The starting design is a 77-residue minibinder that rests its first helix against the strands and loops of its target, an HTH marR-type domain-containing protein from Pseudomonadota. All structures and binding effects described here are computed predictions, not experimental measurements.

Target: MPDRARDKRTETASEGGAERLNELIGFHLRQASIFDLQGALSALAPTELRTVPVSVLMCIVEHPGLSAADTCRRLRIKRANIVPILSDLEKRGLIYRETDPGDQRIQHLFPTPEGAQTARTAFAALVAHEDRLLARLDPSERAMLRTLLTKIWQQS

Starting design: MSRRSRLKLKYLRRMVKRAQELLAKGKITKPPTHPSLKNFPEAIERFKRKVDNAKTEEEAKALVEEMKPFVEHVESQ

Computed backbone of the complex, before any changes:
């Protein structure tokens, strides 16, 4: 093949692949999410809880009396995925359930004192992790990032 | 009153009882930060009365909001 045709094909292929991914905000969200998750799991290791179970526990501490369905809606978690998380939190003594007086199939979720303490410890660890993760951002940039991300996922 | 609000009042009652136990055992060691809790033993008795006397959905919902700093303070001990 002529060098000019090969150069254009080579130049187009070499310039379009990785450079085109960088144009997608979604690519950067995924990369940032990987760093956040890895750091968060490391920060939470002393609690022996992973990030989603911690989010469930914190939600229950903040809103005592939620059902599993309520918790799923707030955290955008699938119902099938929350069942084992709630069972583990209960086994660990971090939450308890109370049956709805009008419908025995509905259970309301409440924190124990140990659950509230674990949530405080986990939150402090996550704050410290976020300070490290976001160290290159000033407070104004952090506030903007939170606002923009919230607009993306809380679309209603 | 709704079923959810009755369960929330039950939880608030347990938190009042927890606060009473902590106070009696000398385990309230951190000062409260919210002005409504400045006299914490008095706040415990005030909220006990309010929880015991809440009869309507509106009273229960207002009390849940009012007691958020109290619950947080008890939980931080």
């Amino acid at each position: 093949m002529p060098d000019r045709a090969r150069d254009k094909r080579t130049e187009t292929a070499s310039e379009g692949g990785a450079e085109r991914l960088n144009e997608l905000i979604g690519f950067h969200l995924r990369q940032a999410s990987i760093f956040d998750l890895q750091g968060a799991l490391s920060a939470l290791a002393p609690t022996e809880l992973r990030t989603v179970p911690v989010s469930v526990l914190m939600c229950i501490v903040e809103h005592p009396g939620l059902s599993a369905a309520d918790t799923c809606r707030r955290l955008r978690i699938k119902r099938a995925n929350i069942v084992p998380i709630l069972s583990d939190l209960e086994k660990r003594g971090l939450i308890y359930r109370e049956t709805d007086p009008g419908d025995q199939r509905i259970q309301h979720l409440f924190p124990t004192p140990e659950g509230a303490q674990t949530a405080r410890t986990a939150f402090a660890a996550l704050v410290a992790h976020e300070d490290r993760l976001l160290a290159r951002l000033d407070p104004s940039e952090r506030a903007m990032l939170r606002t923009l991300l919230t607009k993306i996922w809380q679309q209603s | 009153m709704s079923r959810r609000s009755r369960l929330k009042l039950k939880y608030l009652r347990r938190m009042v009882k927890r606060a009473q136990e902590l106070l009696a055992k000398g385990k309230i060691t951190k000062p409260p930060t919210h002005p409504s809790l400045k006299n914490f033993p008095e706040a415990i008795e005030r909220f006990k009365r309010k929880v015991d006397n809440a009869k309507t959905e509106e009273e229960a919902k207002a009390l849940v909001e009012e007691m958020k700093p109290f619950v947080e303070h008890v939980e931080s001990q």

On the binder's helix 1, R3, R4, K10 and R14 form salt bridges with acidic target residues, while L7 and Y11 supply nonpolar contacts. R14, which pairs with target E98, also lies against target Y96 and hydrogen-bonds to it. Helix 3 reaches the target through E75. Each edit is made on the working design, the best so far, which at first is this one.

E75I replaces the helix 3 glutamate, which touches target A116 and hydrogen-bonds through its backbone to target R120. Predicted affinity is lower. The variant has no reliable bound position, so the cause is uncertain, but an acidic side chain may suit the neighborhood of an arginine better than a nonpolar one.

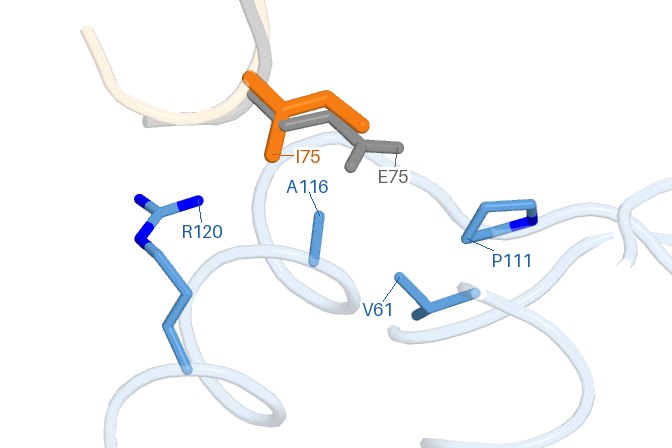
E75I, with the old side chain in gray, the new one in orange, and target V61, P111, A116 and R120 in blue. The close-ups each come from a single predicted structure, whose polar contacts are dashed; the text follows the consensus of the predictions, so the two can differ.

L7Y puts an aromatic ring on helix 1 where leucine rests against target H108. The edit is predicted to weaken binding. Its contacts cannot be assigned with confidence, though tyrosine may be too bulky for the space.

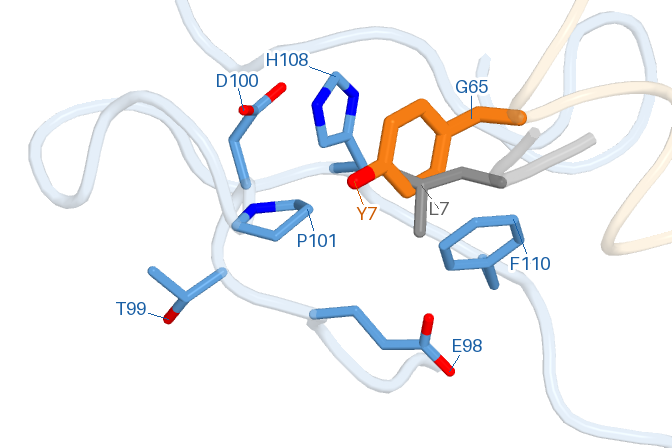
L7Y among target E98, P101, H108 and F110.

R4F exchanges the helix 1 arginine that pairs with target D70 for an uncharged ring. Predicted affinity is about the same, and the edit is not kept. The binder's placement is uncertain, but the result suggests that this salt bridge is dispensable.

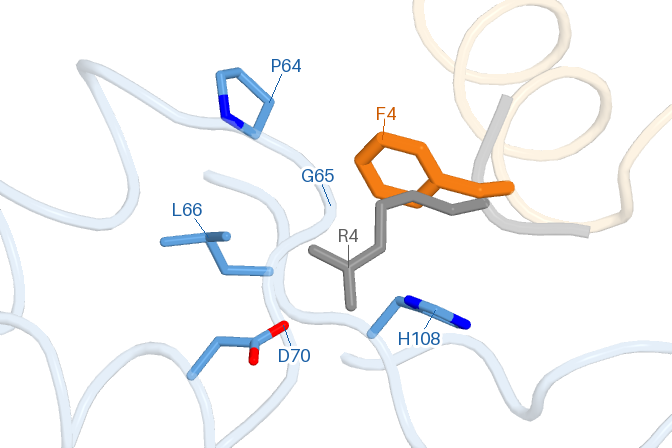
R4F beside target G65, L66, D70 and H108.

Y11V shrinks the helix 1 tyrosine that lies against target P64, F110 and P111. This design has lower predicted affinity. No dependable pose emerges; valine is probably too short to span a patch of prolines and phenylalanine, residues that pack well against a flat ring.

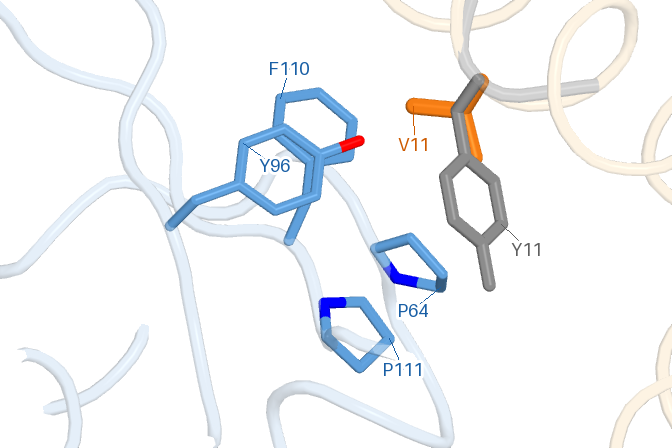
Y11V laid onto the earlier design's pose, with target P64, Y96, F110 and P111.

K10Y removes a helix 1 lysine that runs alongside target E98 and forms a salt bridge with it. Binding is predicted to weaken. Where the tyrosine sits is unclear, but it cannot supply the positive charge that the glutamate likely favors.

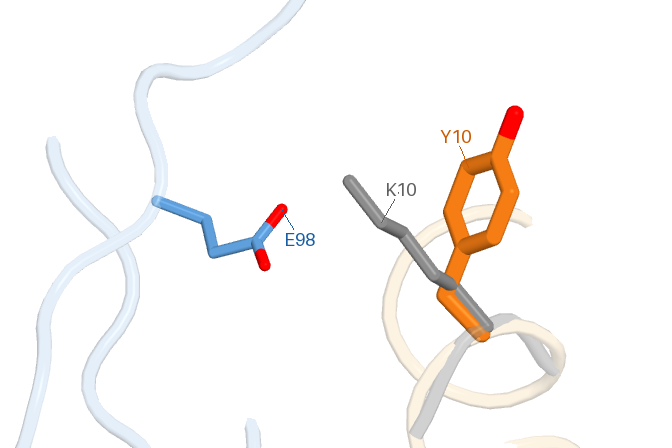
K10Y laid onto the earlier design's pose, with target E98.

K10N replaces that same partner of target E98 with a short, neutral amide. Predicted affinity is again lower, with no trustworthy pose. Since two quite different neutral residues both fall short, the lost charge is a plausible common cause.

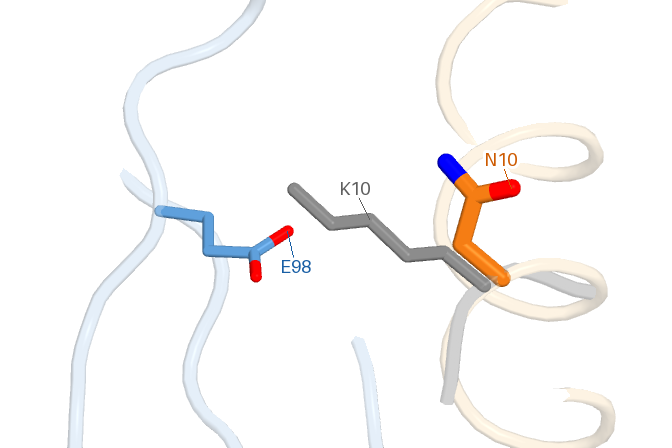
K10N next to target E98.

L7R trades the leucine against target H108 for a long, charged side chain. The edit is predicted to weaken binding, so the start remains the working design. The new contacts are unresolved, but arginine, like tyrosine, is larger and more polar than leucine, and either property could be the problem.

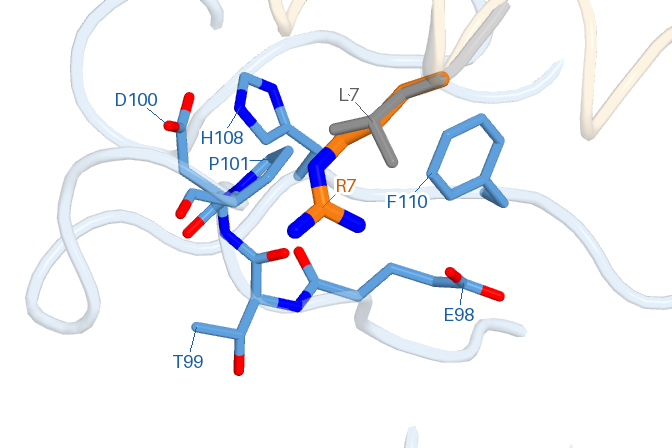
L7R laid onto the earlier design's pose, with target E98, P101, H108 and F110.

R3G removes the side chain from an arginine near the beginning of helix 1, which touches target D100, P101 and G102 and forms a salt bridge with D100. Predicted affinity is much higher, and this becomes the working design. G3 only grazes D100 and P101, while binder L7 gains contact with target F110. The arginine may have propped the helix away from the target, so that losing it lets the leucine settle in. A salt bridge in a model does not guarantee that a residue helps.

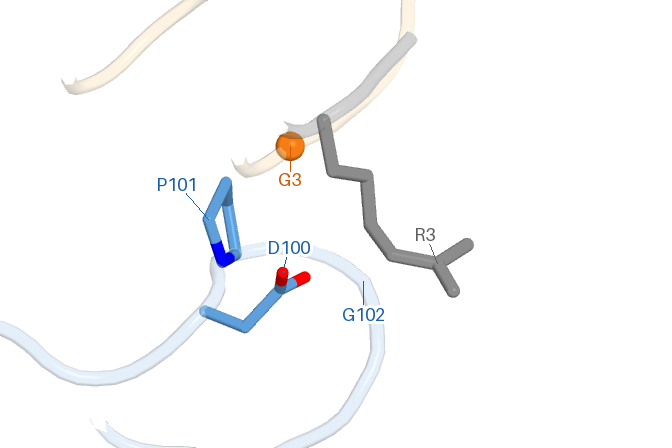
R3G beside target D100, P101 and G102.

K8Q places a neutral amide on helix 1 where lysine leans on target G65. The edit is predicted to strengthen binding and joins R3G in the working design. Q8 hydrogen-bonds to the backbone of target P64. Loops often leave backbone groups available for pairing, and this directional bond probably holds the helix better than the lysine's contact did.

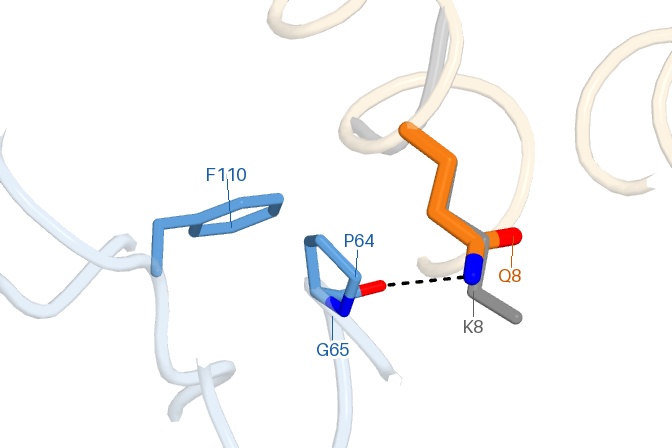
K8Q with target P64, G65 and F110.

R18L changes an arginine farther along helix 1 that has no consistent contact with the target. Predicted affinity is essentially unchanged, so R18 stays. The leucine just brushes target P113, apparently too near the edge of the interface to bury much surface.

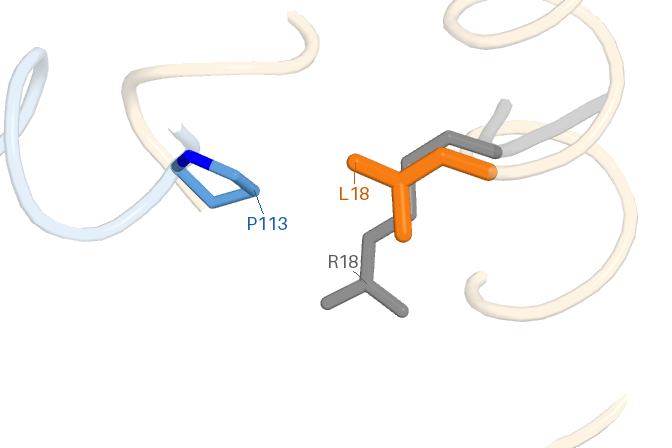
R18L near target P113.

Q8Y substitutes a ring for the glutamine that bonds to the backbone of target P64. Predicted affinity is much lower. Y8 rests against P64 without the hydrogen bond, and binder R4 picks up contact with target L66. The added packing seems a poor substitute: of lysine, glutamine and tyrosine, the favored residue is the one that makes the bond.

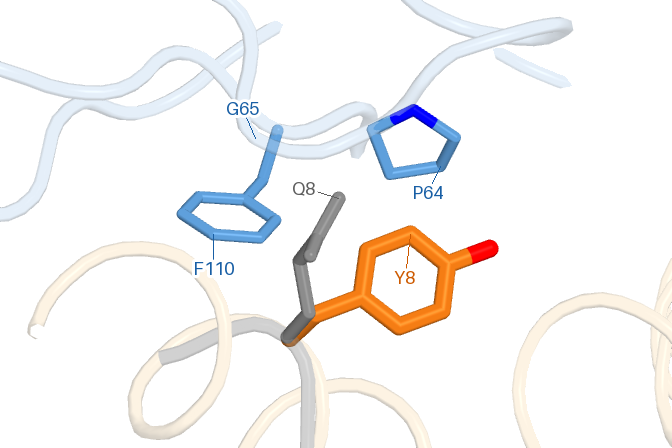
Q8Y with target P64, G65 and F110.

R6E reverses the charge of a helix 1 residue that only skims target P101. There is little change in predicted binding, and the working design keeps R6. Glutamate makes the same glancing contact, which suggests that charge matters little at this position.

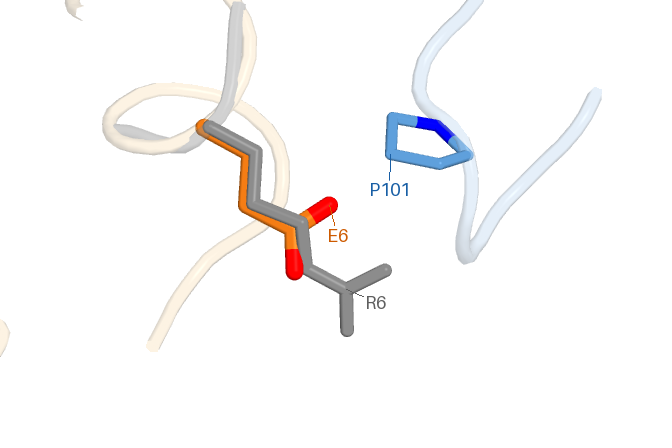
R6E near target P101.

S76R lengthens the helix 3 serine that sits against target R120. Predicted affinity holds about level, and the edit is set aside. R76 makes only faint contact with R120. Two arginines might repel, but a flexible side chain at the end of the binder can probably turn away at little cost.

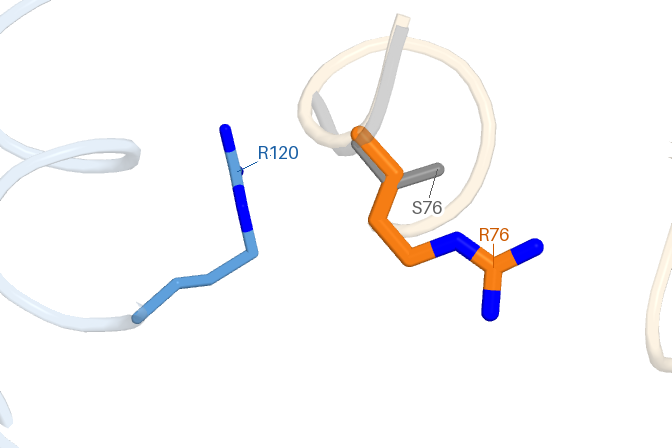
S76R beside target R120.

R4Q neutralizes the arginine that, in the working design, pairs with target D70 and also touches target H108. Binding is predicted to be about as strong as before, so R4 remains. Q4 loses the salt bridge but lies against target G65 and H108. As with R4F, the charge appears to be optional.

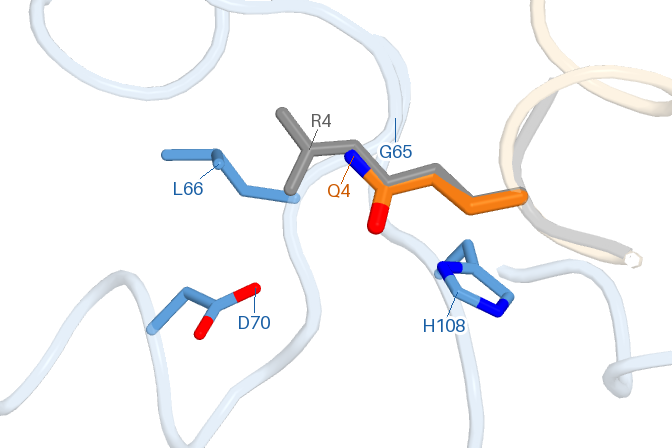
R4Q among target G65, L66, D70 and H108.

Y11W enlarges the ring that covers target P64, F110 and P111. Predicted affinity hardly moves, and Y11 is retained. Tryptophan meets the same residues. Read alongside Y11V, this suggests that the patch needs a broad aromatic face and that tyrosine already provides enough.

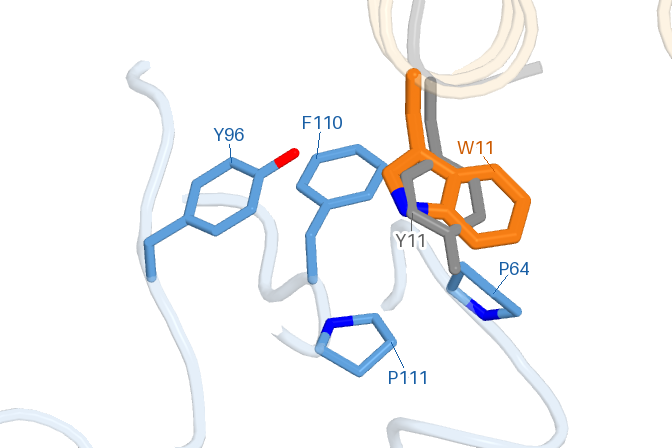
Y11W with target P64, Y96, F110 and P111.

L7Y is now made on the R3G/K8Q working design, where the leucine nestles among target E98, P101, H108 and F110. It is predicted to weaken binding greatly. The variant cannot be placed reliably, but the result agrees with the earlier edits here: a site that encloses leucine this closely likely has no room for a larger, more polar residue.

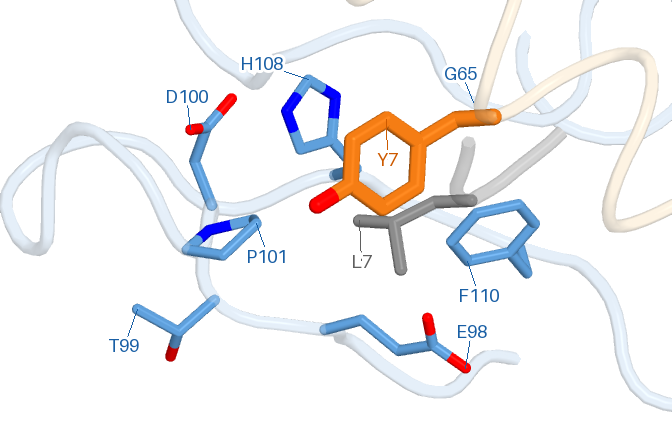
L7Y with target E98, D100, P101, H108 and F110.

R4Y brings tyrosine to the position where arginine contacts target D70 and H108. Predicted affinity is far lower. Y4 loses the salt bridge and touches target G65 and H108, but so does the tolerated glutamine, so these contacts do not explain the drop. Nor is a ring alone an explanation, since phenylalanine made little difference, albeit on the starting design.

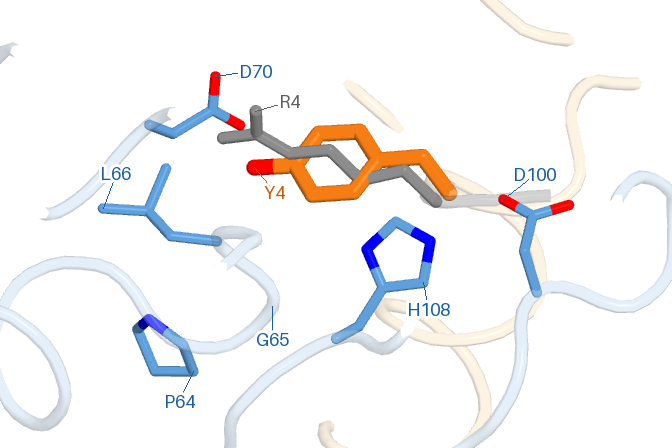
R4Y among target G65, L66, D70 and H108.

The best design overall is R3G/K8Q, which has a confidently modelled interface and much higher predicted affinity than the start.

Final design: MSGRSRLQLKYLRRMVKRAQELLAKGKITKPPTHPSLKNFPEAIERFKRKVDNAKTEEEAKALVEEMKPFVEHVESQ

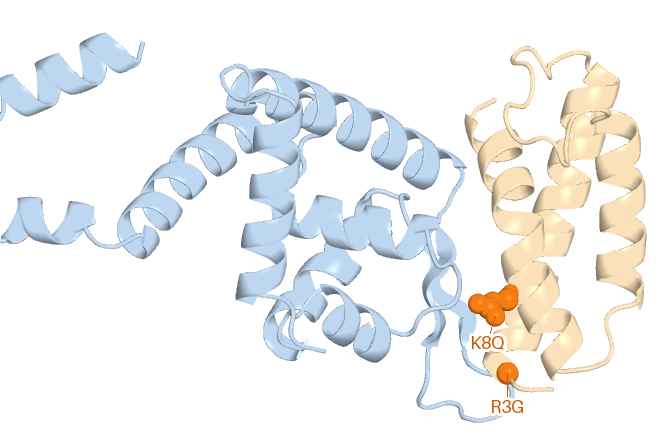
The whole final complex, with the target in pale blue, the binder in pale orange, and the side chains that differ from the start (R3G/K8Q) as orange spheres.

Against this target, the predictions favor a binder whose helix 1 carries the interface through positions 7, 8, 10 and 11. They prefer a compact, nonpolar leucine at 7 against target P101, H108 and F110, and a glutamine at 8 that bonds to the backbone of target P64. Position 10 does best with a positive lysine facing target E98, and position 11 with tyrosine or tryptophan over target P64, F110 and P111. At position 3, glycine is strongly favored over arginine, perhaps because it lets the helix sit closer. On helix 3, glutamate is preferred to isoleucine at 75. Binder R14 keeps its bonds to target Y96 and E98, though no edit tests their importance.

The predictions argue against tyrosine or arginine at binder position 7, tyrosine at 4 or 8, neutral replacements at 10 and a small side chain at 11. Position 4 can do without its charge, and the edits tried at 6, 18 and 76 make little difference to predicted binding.